User: The target is a bromodomain-containing protein from Eupercaria: WVCTLCRTDQDPADAYECENVHSCRGAKAPYTLSNQEQRRCEKLALRLYSHALSAPFHEPVSPLAQNYYQIIRRPIDLSLIRRRLDETNTLHYFSVEQFIDDVLLMFKNCATFNYPDSEVAQAGQNLETFFLNQLKEVFPERTFANASLE
The starting design is a 72-residue minibinder: MPSASDYFDEAERRFIRAIRELIEFVDANDDEEENEAVAAAFFAERGIVMPPGSLRRLIESYRFFAKRLLDQ

The predicted pose of the binder on its target:
């Protein structure tokens, strides 16, 4: 089977459609966040932005930090996450799980690059715990396999 | 049905209103050096470090949030 390039009238969650990695340039995903999901993700992102420990995560790591970009395969920060919450972005989130994956990847990158006892690593750990608690408050009716506190 | 404002406490709402006022100041003022200083002081009072040169990206992000979370 060959991957289809864009969604079709068929099941939008069909793994066949995207199984072989192809770019669907200019195409929007067949699903978007519901209005409620979108607003809740926006509130979570704002709470992260507004947290006192959030400053290291507001902007991409400097492109001059070559060691960082050699170690971290998928750099991500709050500004990128915010841009993906914009429904006009071709890379916008189509599920809450996708949003959660990006937030948790941001914290994983922080833990991977920084020594565990550094201020930045501890800020990342504290902010991750804050995020997971806020996620339970904002989505009290859902359980996310990718956001376990274990 | 809870509205967007029902999820924020009063301190969070005050913070976002204050940021909207900062945005309005920056939008009306052509002196970018002054804008950087005023914004840096605003965030520093709140424990948030604004890296030099980041004003426009931070403003863009907070404008997005203010529009979607306060004007509903």
């Amino acid at each position: 089977w060959v991957c289809t390039l864009c969604r079709t009238d068929q099941d939008p969650a069909d793994a066949y459609e995207c199984e072989n990695v192809h770019s669907c340039r200019g195409a929007k995903a067949p699903y978007t966040l519901s209005n409620q999901e979108q607003r809740r993700c926006e509130k979570l992102a704002l709470r992260l932005y507004s947290h006192a420990l959030s400053a290291p995560f507001h902007e991409p790591v400097s492109p001059l930090a070559q060691n960082y970009y050699q170690i971290i395969r998928r750099p991500i920060d709050l500004s990128l996450i915010r841009r993906r919450l914009d429904e006009t972005n071709t890379l916008h989130y189509f599920s809450v799980e996708q949003f959660i994956d990006d937030v948790l990847l941001m914290f994983k990158n922080c833990a991977t690059f920084n020594y565990p006892d550094s201020e930045v690593a501890q800020a990342g750990q504290n902010l991750e715990t804050f995020f997971l608690n806020q996620l339970k408050e904002v989505f009290p009716e859902r359980t996310f396999a990718n956001a376990s506190l274990e | 049905m809870p509205s967007a404002s029902d999820y924020f406490d009063e301190a969070e709402r005050r913070f976002i209103r204050a940021i909207r006022e900062l945005i309005e100041f920056v939008d009306a003022n052509d002196d970018e050096e002054e804008n950087e200083a005023v914004a840096a002081a605003f965030f520093a009072e709140r424990g948030i470090v604004m890296p030099p040169g980041s004003l426009r990206r931070l403003i863009e992000s907070y404008r997005f949030f203010a529009k979607r979370l306060l004007d509903q």
Where do they meet?

Model: The site is mostly helical. On the target, L46 and Y49 offer nonpolar surface amid charged residues such as E42, K43, R47, E59 and R82. The binder faces them mainly with its second and fourth helices. Everything said here about structure and binding comes from computed predictions, not measurements. Each design is compared with the parent sequence, the best one so far, and swaps are always in the binder.

User: What comes of F to W at position 64 and L to F at position 69?

Model: Predicted affinity increases, and this becomes the parent sequence. Both sit in the fourth helix. W64 keeps phenylalanine's contacts with target E42, R82, L85 and D86, and its ring NH allows a hydrogen bond to D86. F69 rests against target L46, which leucine only grazed. Either swap could be responsible.

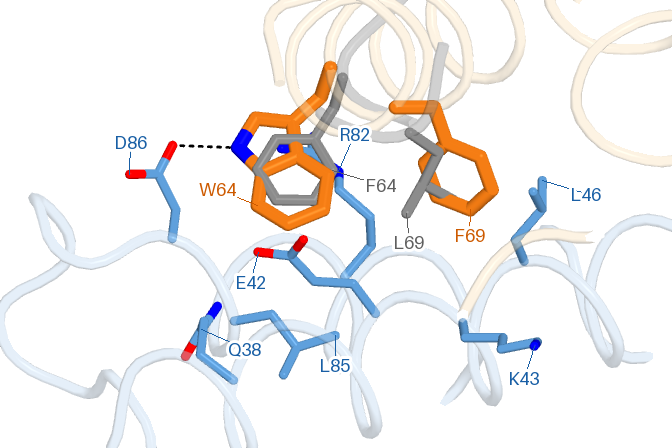
F to W at position 64 and L to F at position 69 near target L46 and D86, with old side chains gray, new ones orange and target residues blue. Only one of the repeated predictions is pictured each time, with dashes for its possible hydrogen bonds; the text goes by what most predictions agree on, which may be fewer bonds.

User: And V to R at position 49, P to L at position 51 and R to T at position 57?

Model: This design comes out ahead in the prediction, so all three carry forward. In a binder loop, L51 settles against target A55, which proline hardly reached, while R49 stays peripheral. In the fourth helix, T57 trades a salt bridge with target E59 for a hydrogen bond, so that charge pair appears dispensable.

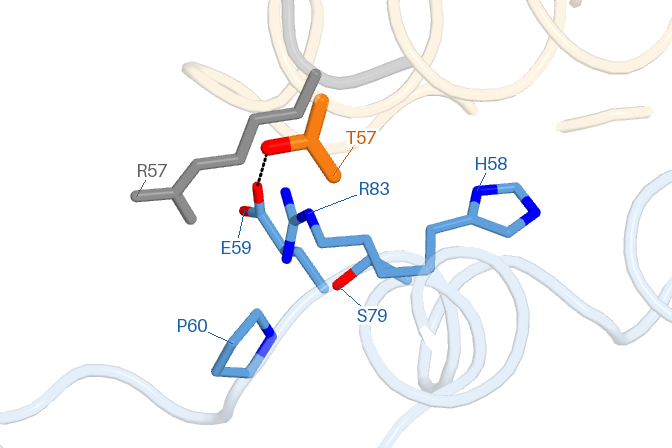
R to T at position 57, beside target H58 and E59.

User: Next is Y to T at position 7, R to P at position 49 and Y to E at position 62.

Model: It falls far behind in the prediction, with no reliable binding arrangement. Binder Y7 and R49 had little contact, but Y62, in the fourth helix, lay against target L46 and Y49 and hydrogen-bonded to S50 and the Y49 backbone. A charge on that nonpolar patch is a plausible cause.

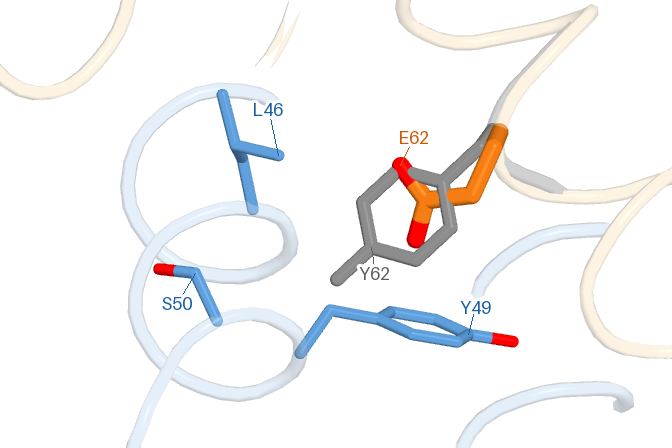
Y to E at position 62, with target L46, Y49 and S50.

User: What about L to R at position 58 and E to I at position 60?

Model: Predicted affinity decreases sharply. Both are fourth-helix positions. R58 hydrogen-bonds to target H58 but loses leucine's contact with target Y49. Uncharged I60 cannot keep glutamate's salt bridges to target R82 and R83. Both losses may matter.

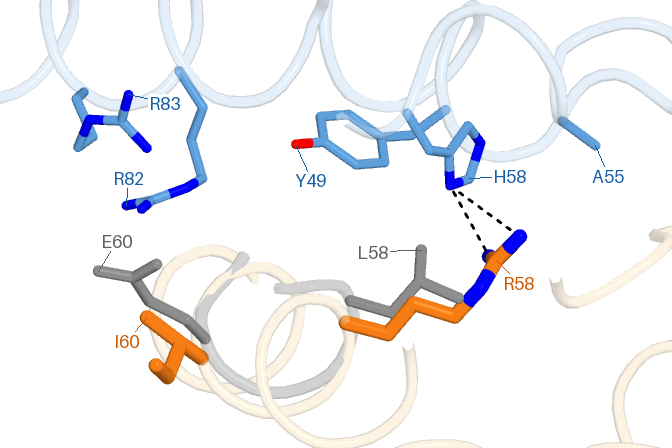
L to R at position 58 and E to I at position 60, near target Y49, H58, R82 and R83.

User: S to D at position 5, with W to S at position 64?

Model: The design comes out far behind, and the prediction cannot place it with confidence. Binder S5, in the first helix, only brushed target K43. The likelier cause is S64, too small to span the surface tryptophan covered.

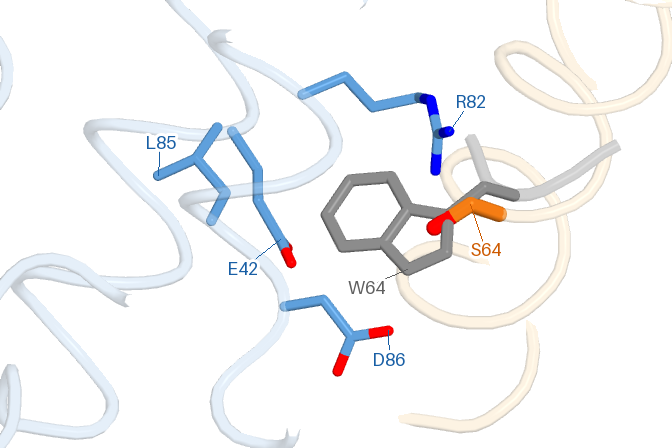
W to S at position 64, facing target E42, R82, L85 and D86.

User: How about A to L at position 4, F to N at position 15 and L to F at position 58?

Model: There is a large decrease in predicted affinity. Binder L4 finds no stable partner. In the second helix, N15 mostly loses the ring's contact with target S50. F58 keeps target H58 but loses Y49, suggesting that a rigid ring fits here less well than leucine.

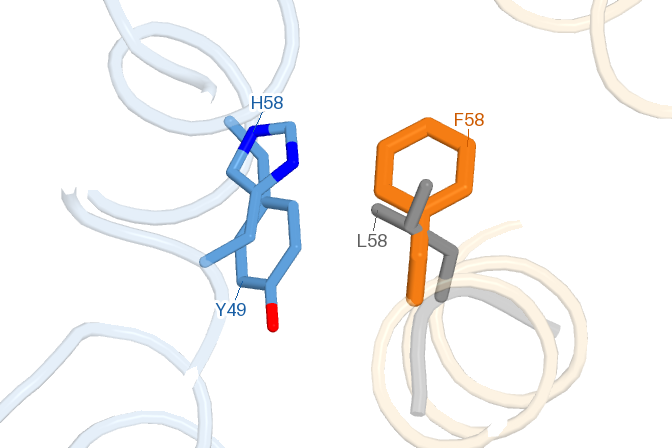
L to F at position 58, beside target Y49 and H58.

User: Take R to H at position 49, S to K at position 54 and Y to F at position 62.

Model: This one comes out behind in the prediction. Binder H49 remains marginal, and K54, in the fourth helix, adds a salt bridge to target E59. F62 still covers target L46 and Y49 but loses tyrosine's hydrogen bonds, which hints that the hydroxyl is useful.

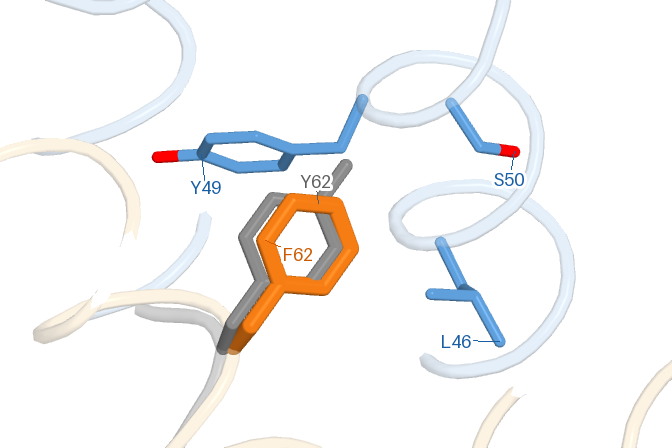
Y to F at position 62, with target L46, Y49 and S50.

User: What happens with S to Y at position 5, P to G at position 52 and G to N at position 53?

Model: Predicted affinity decreases. Binder Y5 reaches target V138 and N53 hydrogen-bonds to target E59, but binder T57 loses its bond to E59, and binder E60 its salt bridge to target R83. Replacing the loop's proline and glycine may unsettle the adjoining helix.

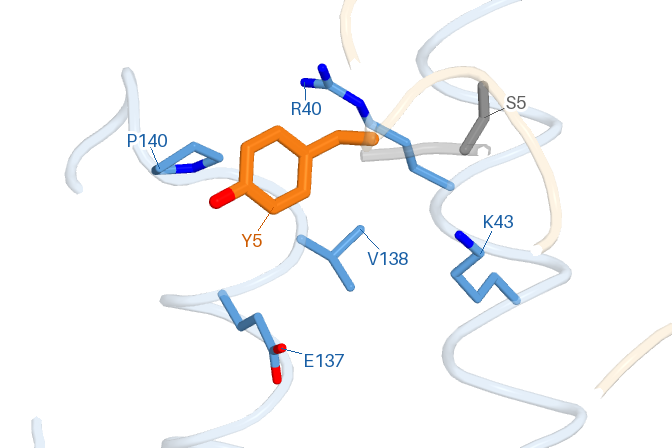
S to Y at position 5, near target K43 and V138.

User: And F to A at position 65, with Q to K at position 72?

Model: The prediction puts it far behind and finds no dependable placement. Binder Q72, at the chain's end, only skimmed target R39. F65, in the fourth helix, nestled among target A45, L46, Y49 and R82, so alanine probably leaves a hollow.

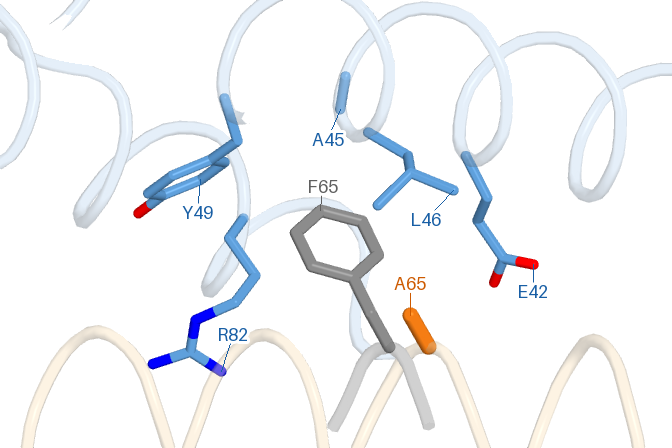
F to A at position 65, amid target A45, L46, Y49 and R82.

User: What of A to Y at position 4, F to I at position 65 and F to Y at position 69?

Model: Predicted affinity decreases steeply. Binder Y4 gains contact with target R39 and a hydrogen bond to E42. However, I65 holds only target L46, and Y69 loses its footing on target E42, K43 and L46. The gain in the first helix seems unable to offset the losses in the fourth.

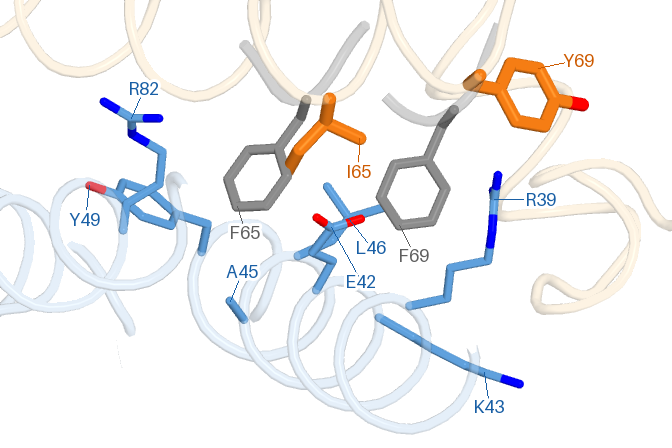
F to I at position 65 and F to Y at position 69, near target E42, L46 and Y49.

User: F to L at position 65 and Q to N at position 72?

Model: Predicted affinity is about unchanged, and the parent sequence stays. Binder N72 is as peripheral as glutamine. L65 gives up target A45 and L46 but keeps Y49 and R82, which the design with isoleucine lost. Reaching that pair may matter more than being aromatic.

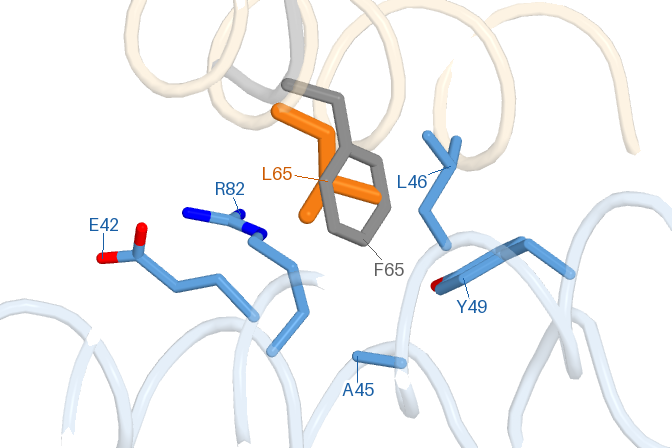
F to L at position 65, with target L46, Y49 and R82.

User: What about D to P at position 30 and S to A at position 54?

Model: The design comes out ahead in the prediction and becomes the parent sequence. Binder position 30 is in a loop with no lasting target contact, and A54 touches target E59 as serine did. The contacts do not explain the gain, though proline might stiffen the loop and alanine generally favors helices.

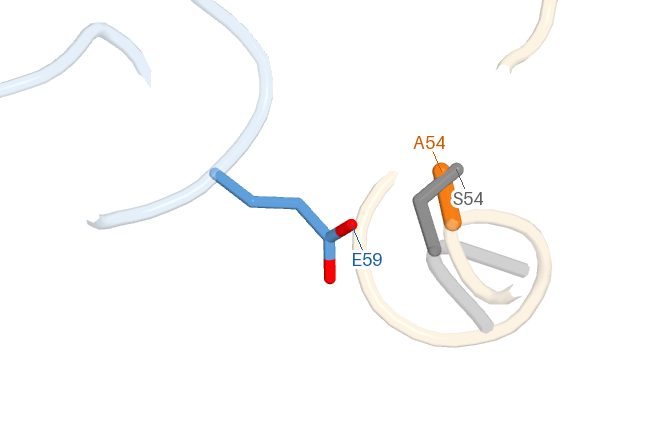
S to A at position 54, next to target E59.

User: Next, E to I at position 60 and F to K at position 69.

Model: Predicted affinity decreases. Binder I60 again forfeits the salt bridges to target R82 and R83, and K69 loses the ring's contacts with target E42, K43 and L46. Binder D6 picks up a salt bridge to target R40, apparently too little to compensate.

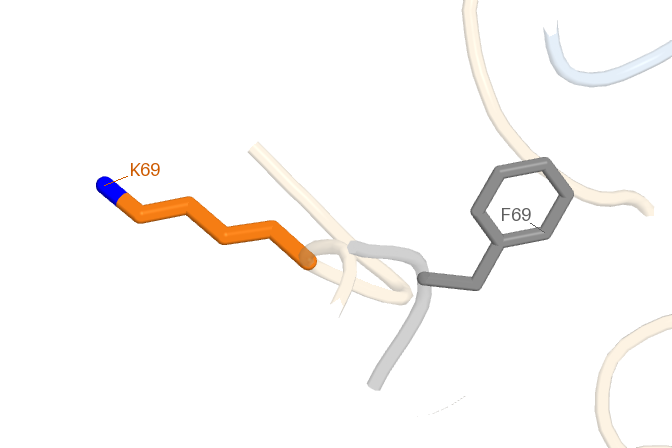
F to K at position 69, with the old binder overlaid on the new pose and no target residue near enough to draw.

User: And P to N at position 2, F to L at position 15 and Y to I at position 62?

Model: It comes out well behind in the prediction. Binder position 2 has no steady contact either way. L15 only grazes target S50, and I62 loses all of tyrosine's stable contacts. The shorter, branched side chain probably cannot reach across the patch.

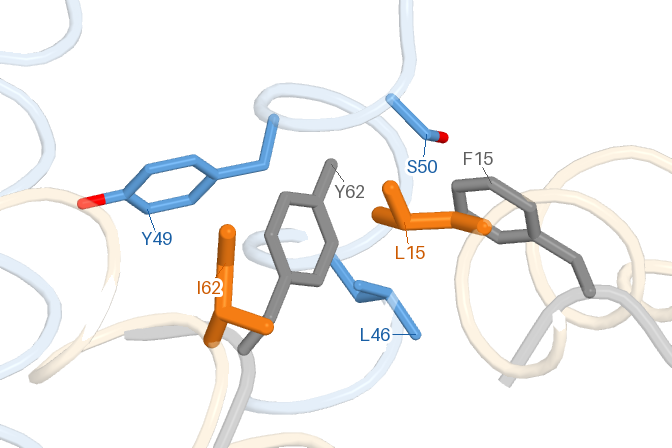
Y to I at position 62 and F to L at position 15, near target L46, Y49 and S50.

User: How does E to Y at position 12 fare with Y to I at position 62?

Model: Predicted affinity decreases greatly. In the second helix, Y12 lies against target R47 and S50 but gives up glutamate's salt bridge to R47. Binder I62 is again disengaged, so the swap at 12 cannot be judged separately.

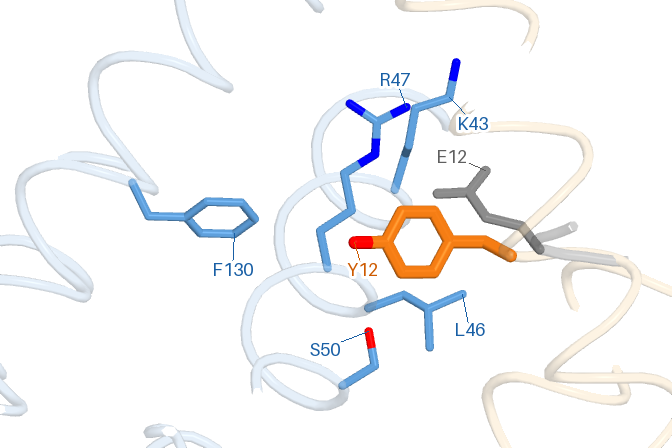
E to Y at position 12, beside target R47 and S50.

User: S to I at position 61 and R to K at position 68?

Model: This design lands far behind in the prediction. In the fourth helix, I61 loses serine's hydrogen bond to target Y49 and its contact with R82, and its bulk may explain why binder L58 also leaves Y49. K68 keeps the salt bridge to target E42 and adds one to E87, but loses a backbone hydrogen bond involving target R39.

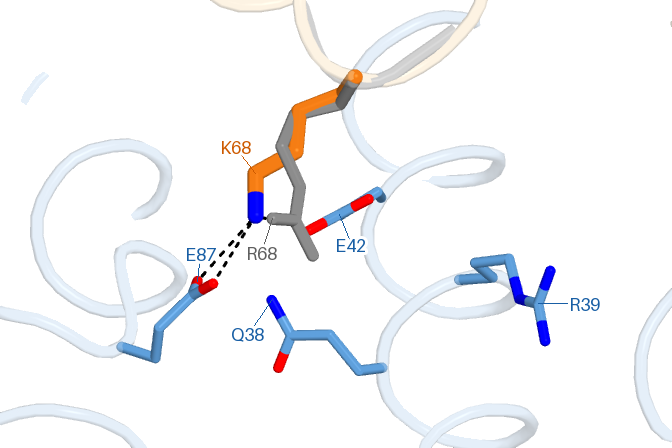
R to K at position 68, near target R39, E42 and E87.

User: What about D to E at position 6, E to A at position 10 and F to I at position 69?

Model: Predicted affinity increases greatly, making this the parent sequence. Binder E6 and A10 have no steady target contact, and I69 only brushes target R39 and L46. Meanwhile, binder F8 gains contact with target E42 and L46, and binder E12 a salt bridge to K43. A smaller residue at 69 may give F8 room, but no swap is tested alone.

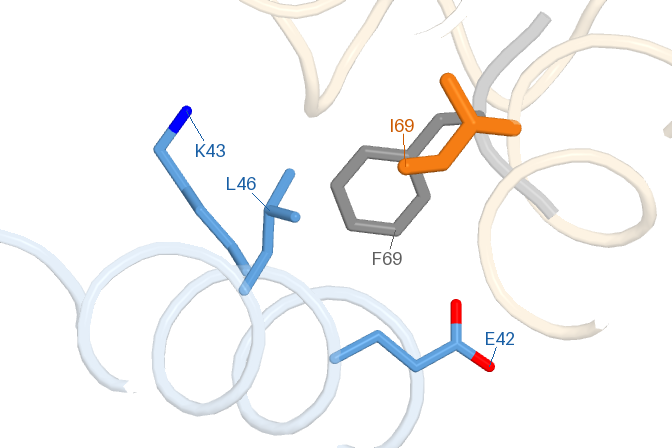
F to I at position 69, with target E42, K43 and L46.

User: And A to D at position 4, with W to D at position 64?

Model: The design comes out far behind in the prediction, and the binder shifts on the target. Binder D4 forms a salt bridge with target R39, but D64 loses all of tryptophan's contacts. A short acid probably covers too little and may be repelled by target E42 and D86.

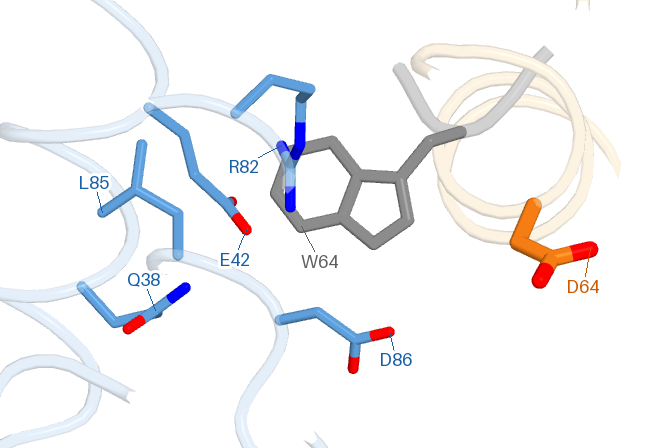
W to D at position 64, facing target E42, R82, L85 and D86.

User: What comes of I to L at position 48 and Y to I at position 62?

Model: Predicted affinity decreases by a wide margin. In the binder loop, L48 only skims target S50, H51 and A52, whereas isoleucine sat against S50. Binder I62 once more loses target L46, Y49 and S50. Its recurrence in designs that trail badly makes it the main suspect.

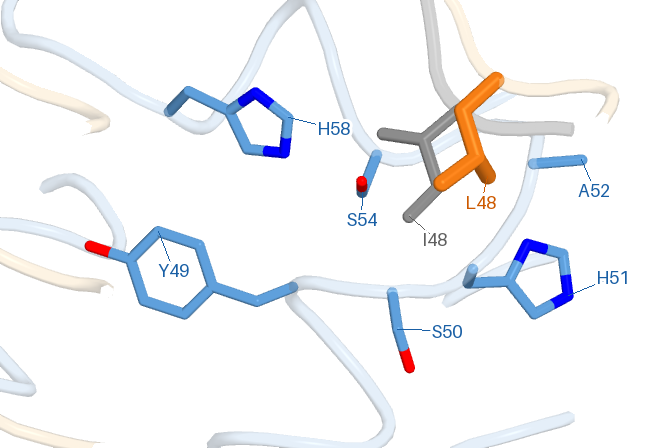
I to L at position 48, near target S50, H51 and A52.

User: Which design is best overall?

Model: The one that introduces E6, A10 and I69, which comes out far ahead of the start in the prediction, with a confidently modelled interface. It also carries P30, R49, L51, A54, T57 and W64.
Its sequence is: MPSASEYFDAAERRFIRAIRELIEFVDANPDEEENEAVAAAFFAERGIRMLPGALRTLIESYRWFAKRILDQ

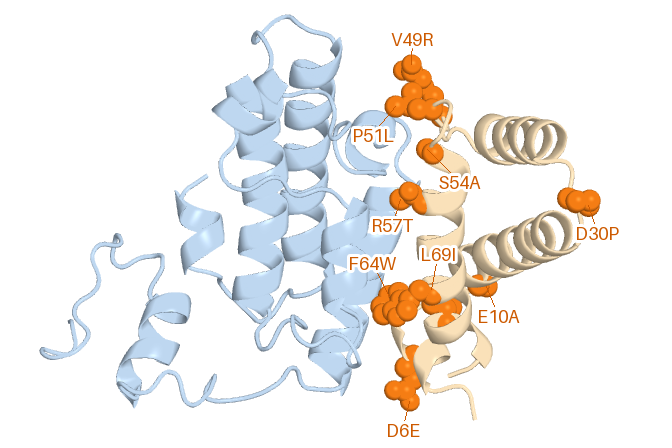
The whole final complex, with the target pale blue, the binder pale orange and side chains that differ from the start as orange spheres.

User: So what does this target want from a binder?

Model: Swaps come in groups, so individual preferences are inferred. The predictions favor a fourth helix that covers target L46 and Y49, with leucine at 58, a small hydrogen-bonding serine at 61, tyrosine at 62, and phenylalanine or leucine at 65. They favor tryptophan at 64, reaching target L85 and D86, and isoleucine over a ring at 69.

Around that core, the favored design pairs binder E60 with target R82 and R83, E12 with target K43 and R47, and R68 with target E42. Binder F8 covers target L46, F15 and I48 meet target S50, L51 meets target A55, and T57 hydrogen-bonds to target E59.

The predictions argue against small residues at 64 or 65, isoleucine at 61, 62 or 65, charges at 58, 62 or 64, and losing the acid at 60. New contacts at the edge do not appear to make up for a weakened core.